A computed antibody interface on a DUF600 family protein, one mutant at a time

Target, a DUF600 family protein from Enterobacterales (possibly one domain of it): MRDDQEIYNDIGKVLFSIAPEDASKVIVSASLEPENDSGEFTYDYADKNGEEKWINDPRDASPQLLDLLVELRTYLLDAFKSEKPPFWHSCVVTLDVEKVKLNINFKYED
Starting antibody, heavy-chain and light-chain variable regions: VH: QVQLQQSGAELARPGASVKLSCKATGYTFIRHEMQWVKQRPGQGMEWIGAIDAYFDDTRYTQKFKGKATLTADKSSSTAFMQLRSLASEDSAVYYCARTRFYYYDGAMNYWGQGTTLTVSS VL: QAVVTQESALTTSPGETVTLTCRSSTGAVSKYARFNWVQEKPDHLFTGLIGGTSNRVPGVPARFSGSLIGDKAALTITGAQTEDEAIYFCALYAGGLYVFGGGTKLTVL

Computed backbone of the complex, before any changes:
């Protein structure tokens, strides 16, 4: 099992691989099934002027991100050491292309 | 045309250090990871490590931690590998290879021509 | 450290289907493990064929396919051709690291 920083780095590499040349930010919304075997993904970016557009050709990003986000969820659940660790179905992943900064905002189930 | 041009053959004494280079052309350097591979005659191939110049990320096989140092110069699109404390077992051909995409297709689809390192006593 | 094992040599004929295999010494393939296949032709000509276990590199002939069969990665050449005579390396990616197998020499007669 890899640590979470290595998983974050790999997620960032996938987002950068699909970033259009004029992108300042890449935005991926992901919704994962609890069974770890499927998910839904949307791909957007902001250009240098901040205008949001969708990414036409995300290539093989969805299956790669599914594997990586499942790995991250497993890592985070194992790391909590609590009787009821928080479980999330969805997240928004943002890469700031110029600052080389990845953020993931998780949405936890009530 | 993707090309990886490696530096020329090296002859070194035991205990010395060498720095090998791999100049990339034909693609956007920071959008691909560079792999380094060692091949000794009759002994197959060993993966040494990788460098990602966009995230400043390096990874190494345990055997090569402390032996190899991977760096990159974005302005010249050149990857480097320094090998220290050379010994006879470091005599090999060293390749750079580019992955097709960041990391997850995994394919090393473009290779340099190799740099032969000879460590003599 | 994992050891990746391949057949040392295989022989086939033009038009036949041949399958090369690749096994990790650490047993069952983790869901994060990915197998890669590289072709070496004479004069150290290396070409990537398969990444991510089953993803064919663009430009690679469709007769090459990658898969998992049980606990092994497989490279299948459907309708082998004489130019497919080469050494084929499997490389396992797991835990942020690559491990190469010993290579399989494929002879096409």

The site combines helix residues, among them E6, D10, K13, F16, Q64, D67 and E71, with strand residues such as L95 and V100 and loop residues such as R2, D60 and V97. It is a mixed surface: a greasy patch around F16 and V100, a basic spot at K13, and several acidic side chains. In the starting model, heavy-chain Y54 and F55 cover the greasy patch, heavy-chain E33, D52 and D57 pair with K13, and heavy-chain R59 pairs with D10. The third heavy-chain loop lies over the helices, while light-chain Y32 and R34 meet D67.

Structures and outcomes alike are computed estimates of interface quality, and no experiment stands behind them. Residues are numbered sequentially along each chain. Each mutant is compared with the parent, meaning the best design so far; at first this is the starting antibody.

What does the heavy-chain mutation Y54P do, in the second heavy-chain loop?
Result: Y54P is computed to be unfavorable, and the parent stays. In the parent, Y54 lies against target F16 and V100 and its side chain hydrogen-bonds to the backbone of V97. P54 is not placed reliably by the model. Proline has neither an aromatic ring nor a polar side-chain group, which probably costs both kinds of contact.

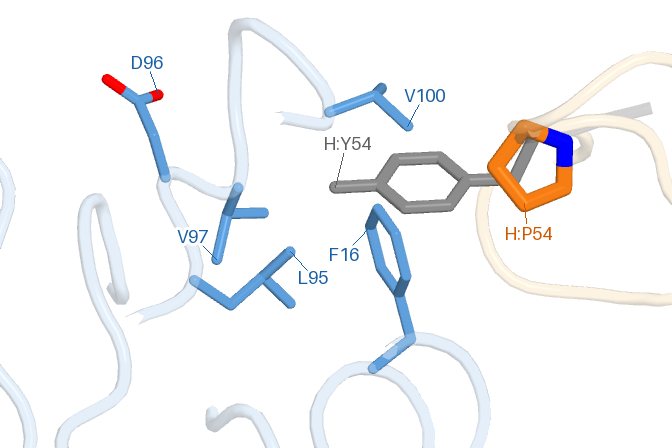
Heavy-chain Y54P, with the old side chain in gray, the new one in orange and target residues F16, L95, D96, V97 and V100 in blue. Only one of the repeated predictions is pictured each time, with dashes for its possible hydrogen bonds; the text counts only contacts that most of the models share.

What if heavy-chain Y54L is combined with light-chain K31N, in the first light-chain loop?
Result: Y54L + K31N is inferior by the score, so the parent is kept. Leucine is greasy but cannot replace tyrosine's side-chain hydrogen bond to V97, a likely part of the loss. Light-chain K31 only grazes target N36 and D67 to begin with. Neither new side chain has a dependable position, and the pair leaves the two effects unseparated.

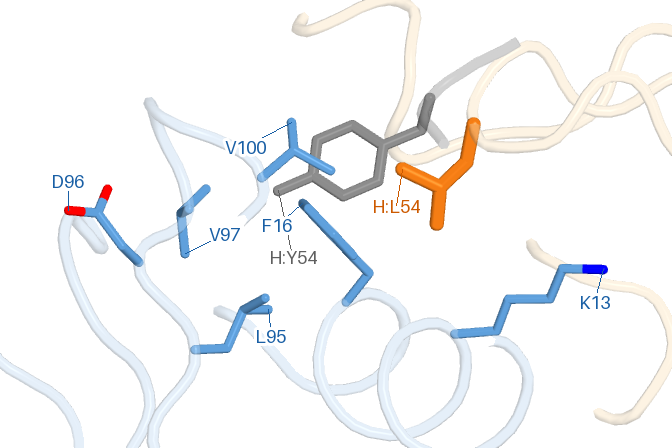
Heavy-chain Y54L, with target residues K13, F16, L95, D96, V97 and V100 drawn.

Can a smaller branched side chain serve at the same heavy-chain position, as in Y54V?
Result: The predicted effect of Y54V is negative, and the parent remains. The tyrosine's contacts with F16 and V100, and its hydrogen bond to the V97 backbone, give way to a valine whose placement is uncertain. Valine is hydrophobic, but it is smaller than tyrosine and lacks the hydroxyl group, so it plausibly offers this patch too little.

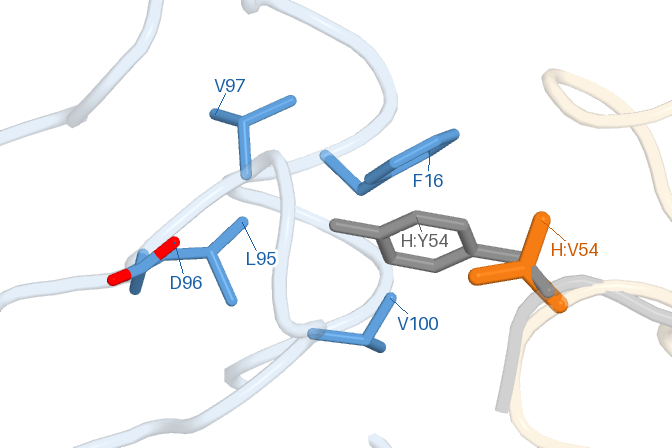
Heavy-chain Y54V, with target residues F16, L95, D96, V97 and V100 drawn.

What follows from R59Q, which exchanges a charged heavy-chain side chain for a neutral one?
Result: R59Q brings a predicted loss, and the parent is unchanged. Heavy-chain R59 forms a salt bridge with target D10, although it also sits near the like-charged R2 and K13. Glutamine is polar but uncharged, so it cannot keep the salt bridge, and the model gives it no settled position. Losing that charge pair is the likely cost.

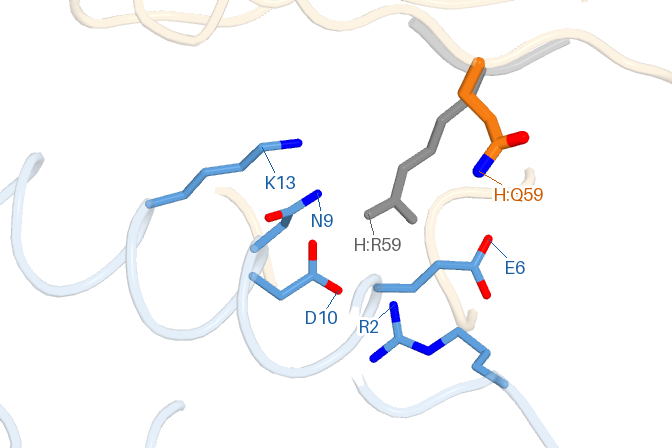
Heavy-chain R59Q laid onto the earlier design's pose, with target residues R2, E6, N9, D10 and K13 drawn.

Does a longer acid work in place of a shorter one, as in heavy-chain D52E?
Result: D52E is computed to be unfavorable, and the parent stands. D52 rests against target K13 and forms a salt bridge with it. Glutamate carries the same charge on a longer side chain, yet its position is left unresolved. Charge alone therefore seems not to be enough here; the difference in length may matter.

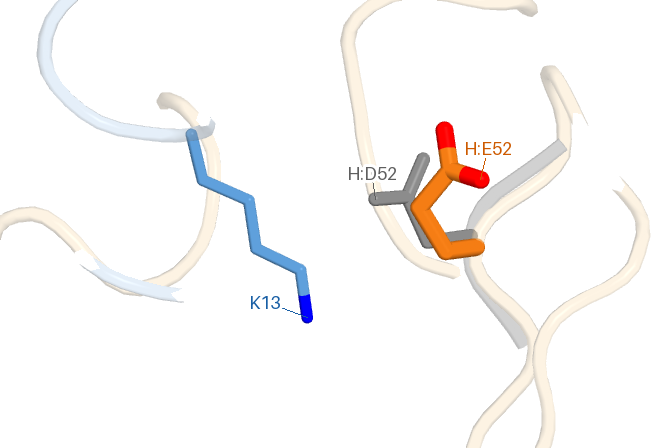
Heavy-chain D52E laid onto the earlier design's pose, with target residue K13 drawn.

What does D105F do in the third heavy-chain loop, where an acid becomes an aromatic residue?
Result: D105F is superior by the score, by a large margin, and becomes the new parent. D105 has no steady contact with the target, and F105 itself only brushes Q64. Elsewhere, heavy-chain R59 gains contact with E6, including a hydrogen bond to its backbone, and D57 reaches N9, while D52 loses its salt bridge with K13. Removing a negative charge near an acidic part of the target may help, but these contacts do not fully explain so large a gain.

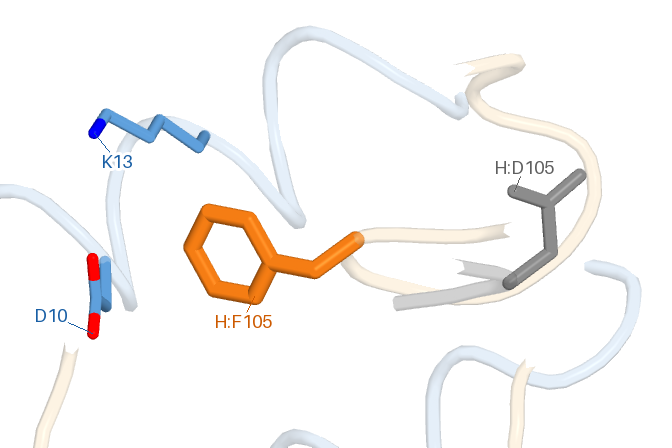
Heavy-chain D105F with the old binder laid onto the new pose, and target residues D10 and K13 drawn.

What happens with I30K, in the first heavy-chain loop?
Result: A large predicted loss follows from I30K, so the D105F parent is retained. I30 sits against target F16, whereas K30 hardly meets it. Heavy-chain D52 regains its salt bridge with K13 and F101 moves onto F16, but Y103 loses its contact with D60. A charged lysine is probably a poor exchange for a greasy side chain beside phenylalanine.

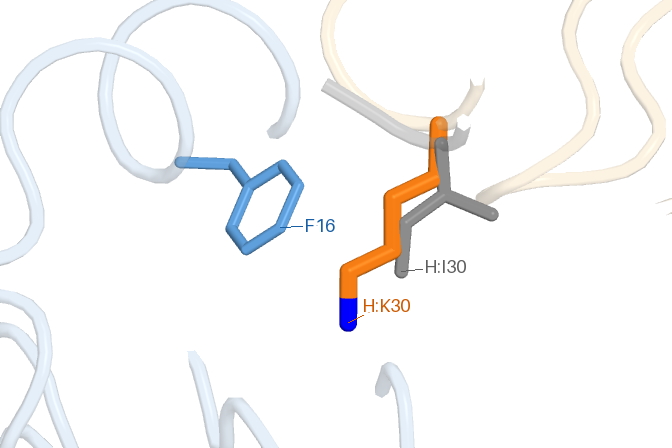
Heavy-chain I30K, with target residue F16 drawn.

How does the small side chain of R59S fare in the D105F parent?
Result: The predicted effect of R59S is strongly negative, and the parent is kept. Heavy-chain R59 now pairs with target D10, lies against E6 and hydrogen-bonds to the E6 backbone. S59 has no trustworthy placement. Serine is short and uncharged, so it presumably cannot supply the salt bridge or the same reach.

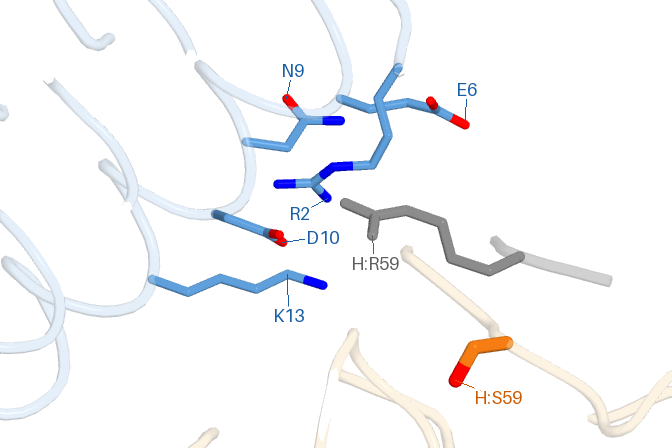
Heavy-chain R59S, with target residues R2, E6, N9, D10 and K13 drawn.

What comes of joining heavy-chain Y104M to light-chain N55D?
Result: Y104M + N55D is far inferior by the score, and the parent does not change. Heavy-chain Y104 touches target D10, Q64 and L68, with a side-chain hydrogen bond to D10 and a backbone one to Q64. Light-chain N55 makes only slight contact with D60. Both replacements are poorly placed. Methionine lacks tyrosine's hydroxyl group, a probable handicap beside D10, but the second mutation may also contribute.

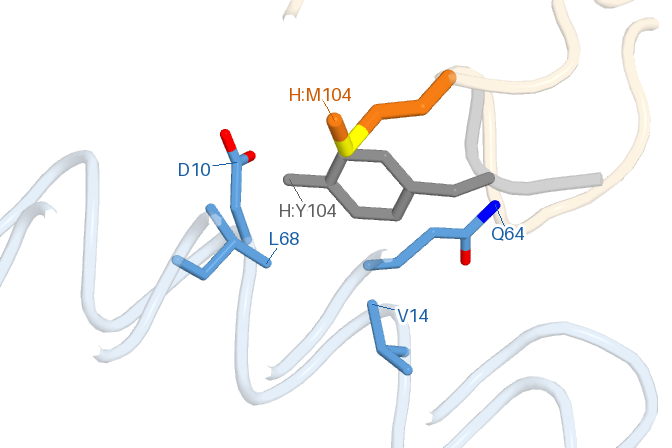
Heavy-chain Y104M, with target residues D10, V14, Q64 and L68 drawn.

Can the neighboring heavy-chain tyrosine become an acid, as in Y103E?
Result: Y103E is computed to be unfavorable, and the parent holds. Y103 lies against target D60; E103 instead makes only faint contact with target R59. Heavy-chain D57 also loses N9, and heavy-chain R59 loses its packing against E6. A negative charge is likely unwelcome near D60, and the slight approach to a basic residue does not make up for it.

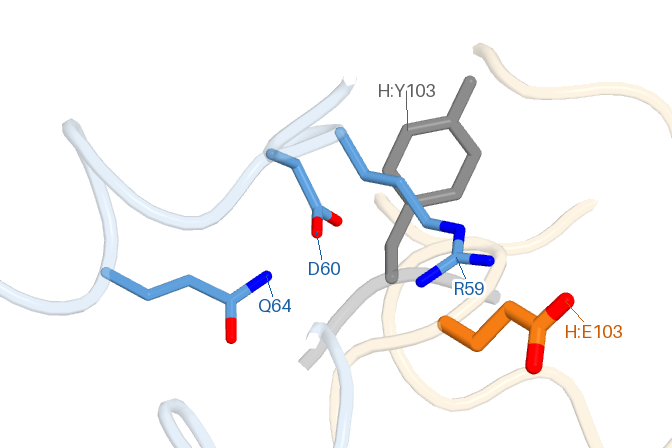
Heavy-chain Y103E, with target residues R59, D60 and Q64 drawn.

What does a long, positively charged side chain do at heavy-chain position 54, as in Y54K?
Result: Y54K gives a large predicted loss, leaving the parent in place. Y54 still covers F16 and V100 and hydrogen-bonds to the V97 backbone in this parent. K54 cannot be positioned with confidence. Lysine can form hydrogen bonds, but it has no aromatic ring and brings a charge to a greasy patch, which plausibly explains the result.

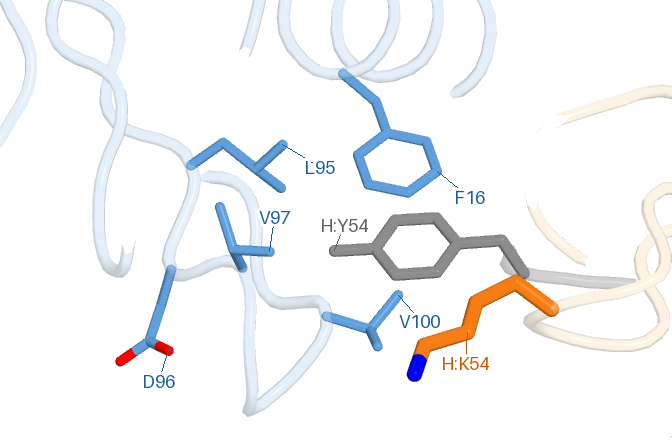
Heavy-chain Y54K laid onto the earlier design's pose, with target residues F16, L95, D96, V97 and V100 drawn.

What if the side chain at that position is all but removed, as in heavy-chain Y54G?
Result: The score places Y54G below the parent, which is carried on. G54 keeps only a trace of contact with V100. Heavy-chain D57 gains a hydrogen bond to N9, but R31 loses one to the F16 backbone. With no side chain beyond a hydrogen, glycine cannot replace the tyrosine's contacts, a likely reason for the loss.

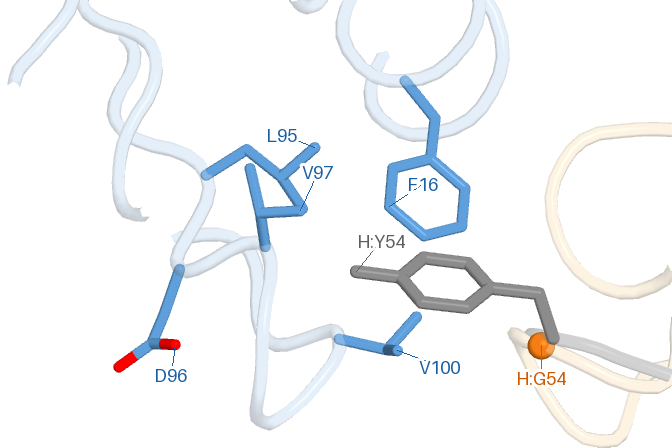
Heavy-chain Y54G, with target residues F16, L95, D96, V97 and V100 drawn.

What do two heavy-chain mutations do together, Y54R + F101H?
Result: Y54R + F101H is computed to be strongly unfavorable, and the parent survives. Y54 loses its contacts with F16, V100 and the V97 backbone, while F101 loses its place against K13. Neither R54 nor H101 has a clear position. Arginine puts a charge where an aromatic ring was, probably a poor fit, but the shares of the two mutations cannot be told apart.

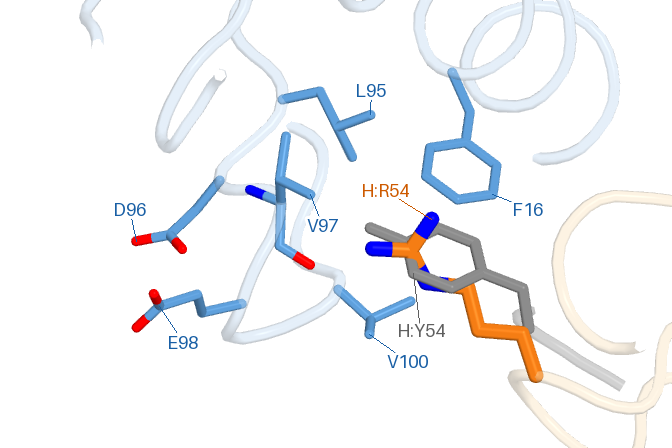
Heavy-chain Y54R laid onto the earlier design's pose, with target residues F16, L95, D96, V97, E98 and V100 drawn.

What does light-chain L97Y do, in the third light-chain loop?
Result: There is a predicted gain for L97Y, which becomes the new parent. L97 has no steady target contact, whereas Y97 lies against target E6 and hydrogen-bonds to it. Heavy-chain D57 also gains a hydrogen bond to N9, and the backbone of light-chain G95 gains one to R2, though heavy-chain Y103 loses its packing against D60. Tyrosine's hydroxyl group offers the acid a polar partner that leucine cannot, a likely part of the gain.

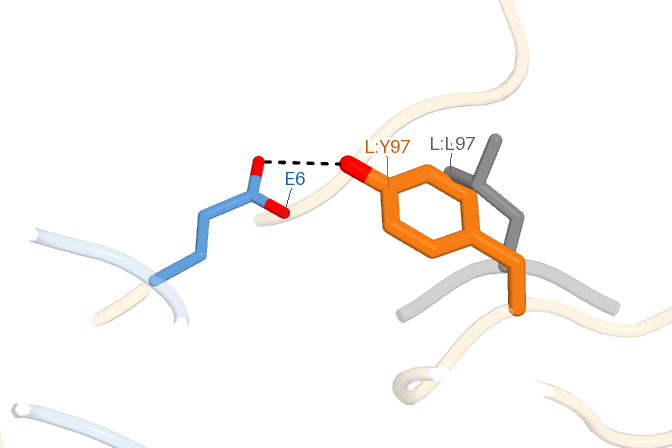
Light-chain L97Y, with target residue E6 drawn.

What do two light-chain mutations, V57A + G95R, do to this parent?
Result: The predicted effect of V57A + G95R is positive, and the double mutant becomes the parent. Position 57 has no steady target contact before or after. R95 keeps the backbone hydrogen bond to R2 and adds a salt bridge with E71, despite sitting near the like-charged R2. Heavy-chain D52 regains its salt bridge with K13, while light-chain R34 loses its own with D67. The contacts point to the new pairing with E71, but the two mutations are not tested apart.

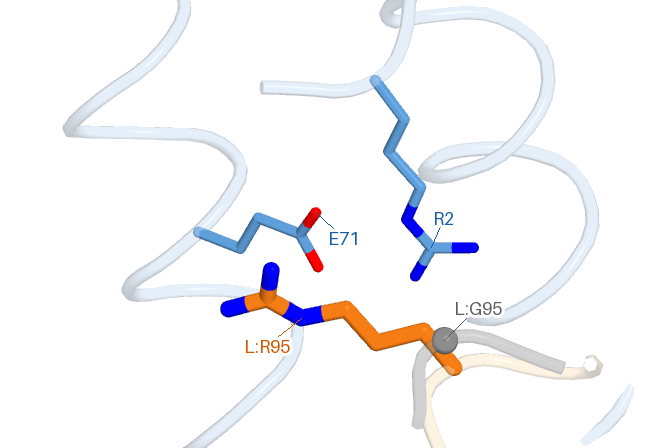
Light-chain G95R, with target residues R2 and E71 drawn.

What if the charge at heavy-chain position 59 is reversed, as in R59D?
Result: R59D is far inferior by the score, and the parent stays. Heavy-chain R59 pairs with target D10 and contacts E6; D59 has no steady contact with the target. Heavy-chain F55 also loses L95, and Y103 loses its hydrogen bond to D60. An acid near D10 and E6 would likely be repelled rather than held.

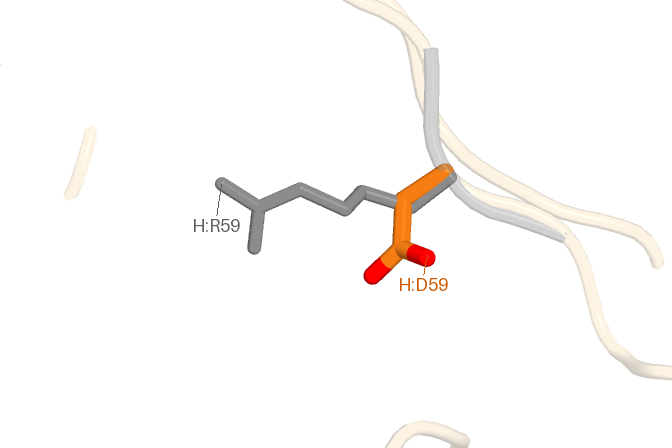
Heavy-chain R59D with the old binder laid onto the new pose, where no target residue is close enough to be drawn.

The overall best design carries heavy-chain D105F with light-chain L97Y, V57A and G95R, and is computed to be far superior to the starting antibody.
Final antibody, heavy-chain and light-chain variable regions: VH: QVQLQQSGAELARPGASVKLSCKATGYTFIRHEMQWVKQRPGQGMEWIGAIDAYFDDTRYTQKFKGKATLTADKSSSTAFMQLRSLASEDSAVYYCARTRFYYYFGAMNYWGQGTTLTVSS VL: QAVVTQESALTTSPGETVTLTCRSSTGAVSKYARFNWVQEKPDHLFTGLIGGTSNRAPGVPARFSGSLIGDKAALTITGAQTEDEAIYFCALYARGYYVFGGGTKLTVL

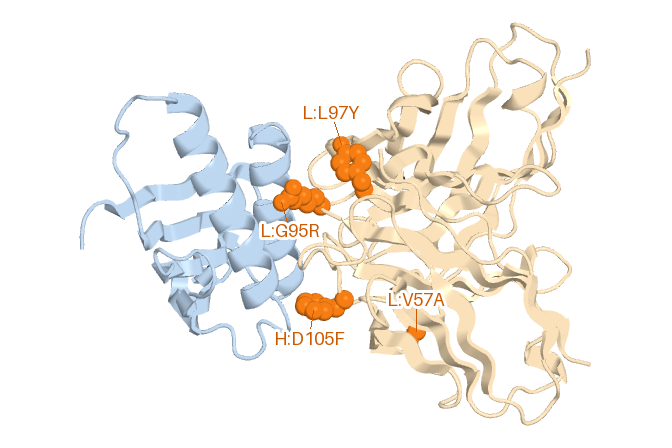
The whole final complex, with the target in pale blue, the binder in pale orange and the side chains that differ from the start as orange spheres.

What does this target want from a binder? Over F16, V100 and the V97 backbone, the predictions favor a side chain that is both aromatic and able to hydrogen-bond. Heavy-chain Y54 does this, and none of the proline, leucine, valine, lysine, glycine or arginine mutants matches it, though leucine and arginine are tried only alongside other mutations. Nearby, a greasy residue at heavy-chain position 30 is favored over lysine.

Facing D10 and E6, the predictions favor arginine at heavy-chain position 59: neutral glutamine and serine and acidic aspartate all lose. Near K13 an acid suits, and at heavy-chain position 52 aspartate is preferred to the longer glutamate. Against D60, heavy-chain Y103 is better left as tyrosine than made acidic. Y104 also looks worth keeping, with less certainty because its mutant carries a second mutation.

The predicted gains come from an aromatic residue replacing an acid at heavy-chain position 105, a tyrosine reaching E6 from light-chain position 97, and, probably, an arginine pairing with E71 from light-chain position 95. The broad advice is to meet the target's acids with basic or hydrogen-bonding side chains, keep aromatic cover on the greasy patch, and avoid placing new acids beside the target's own.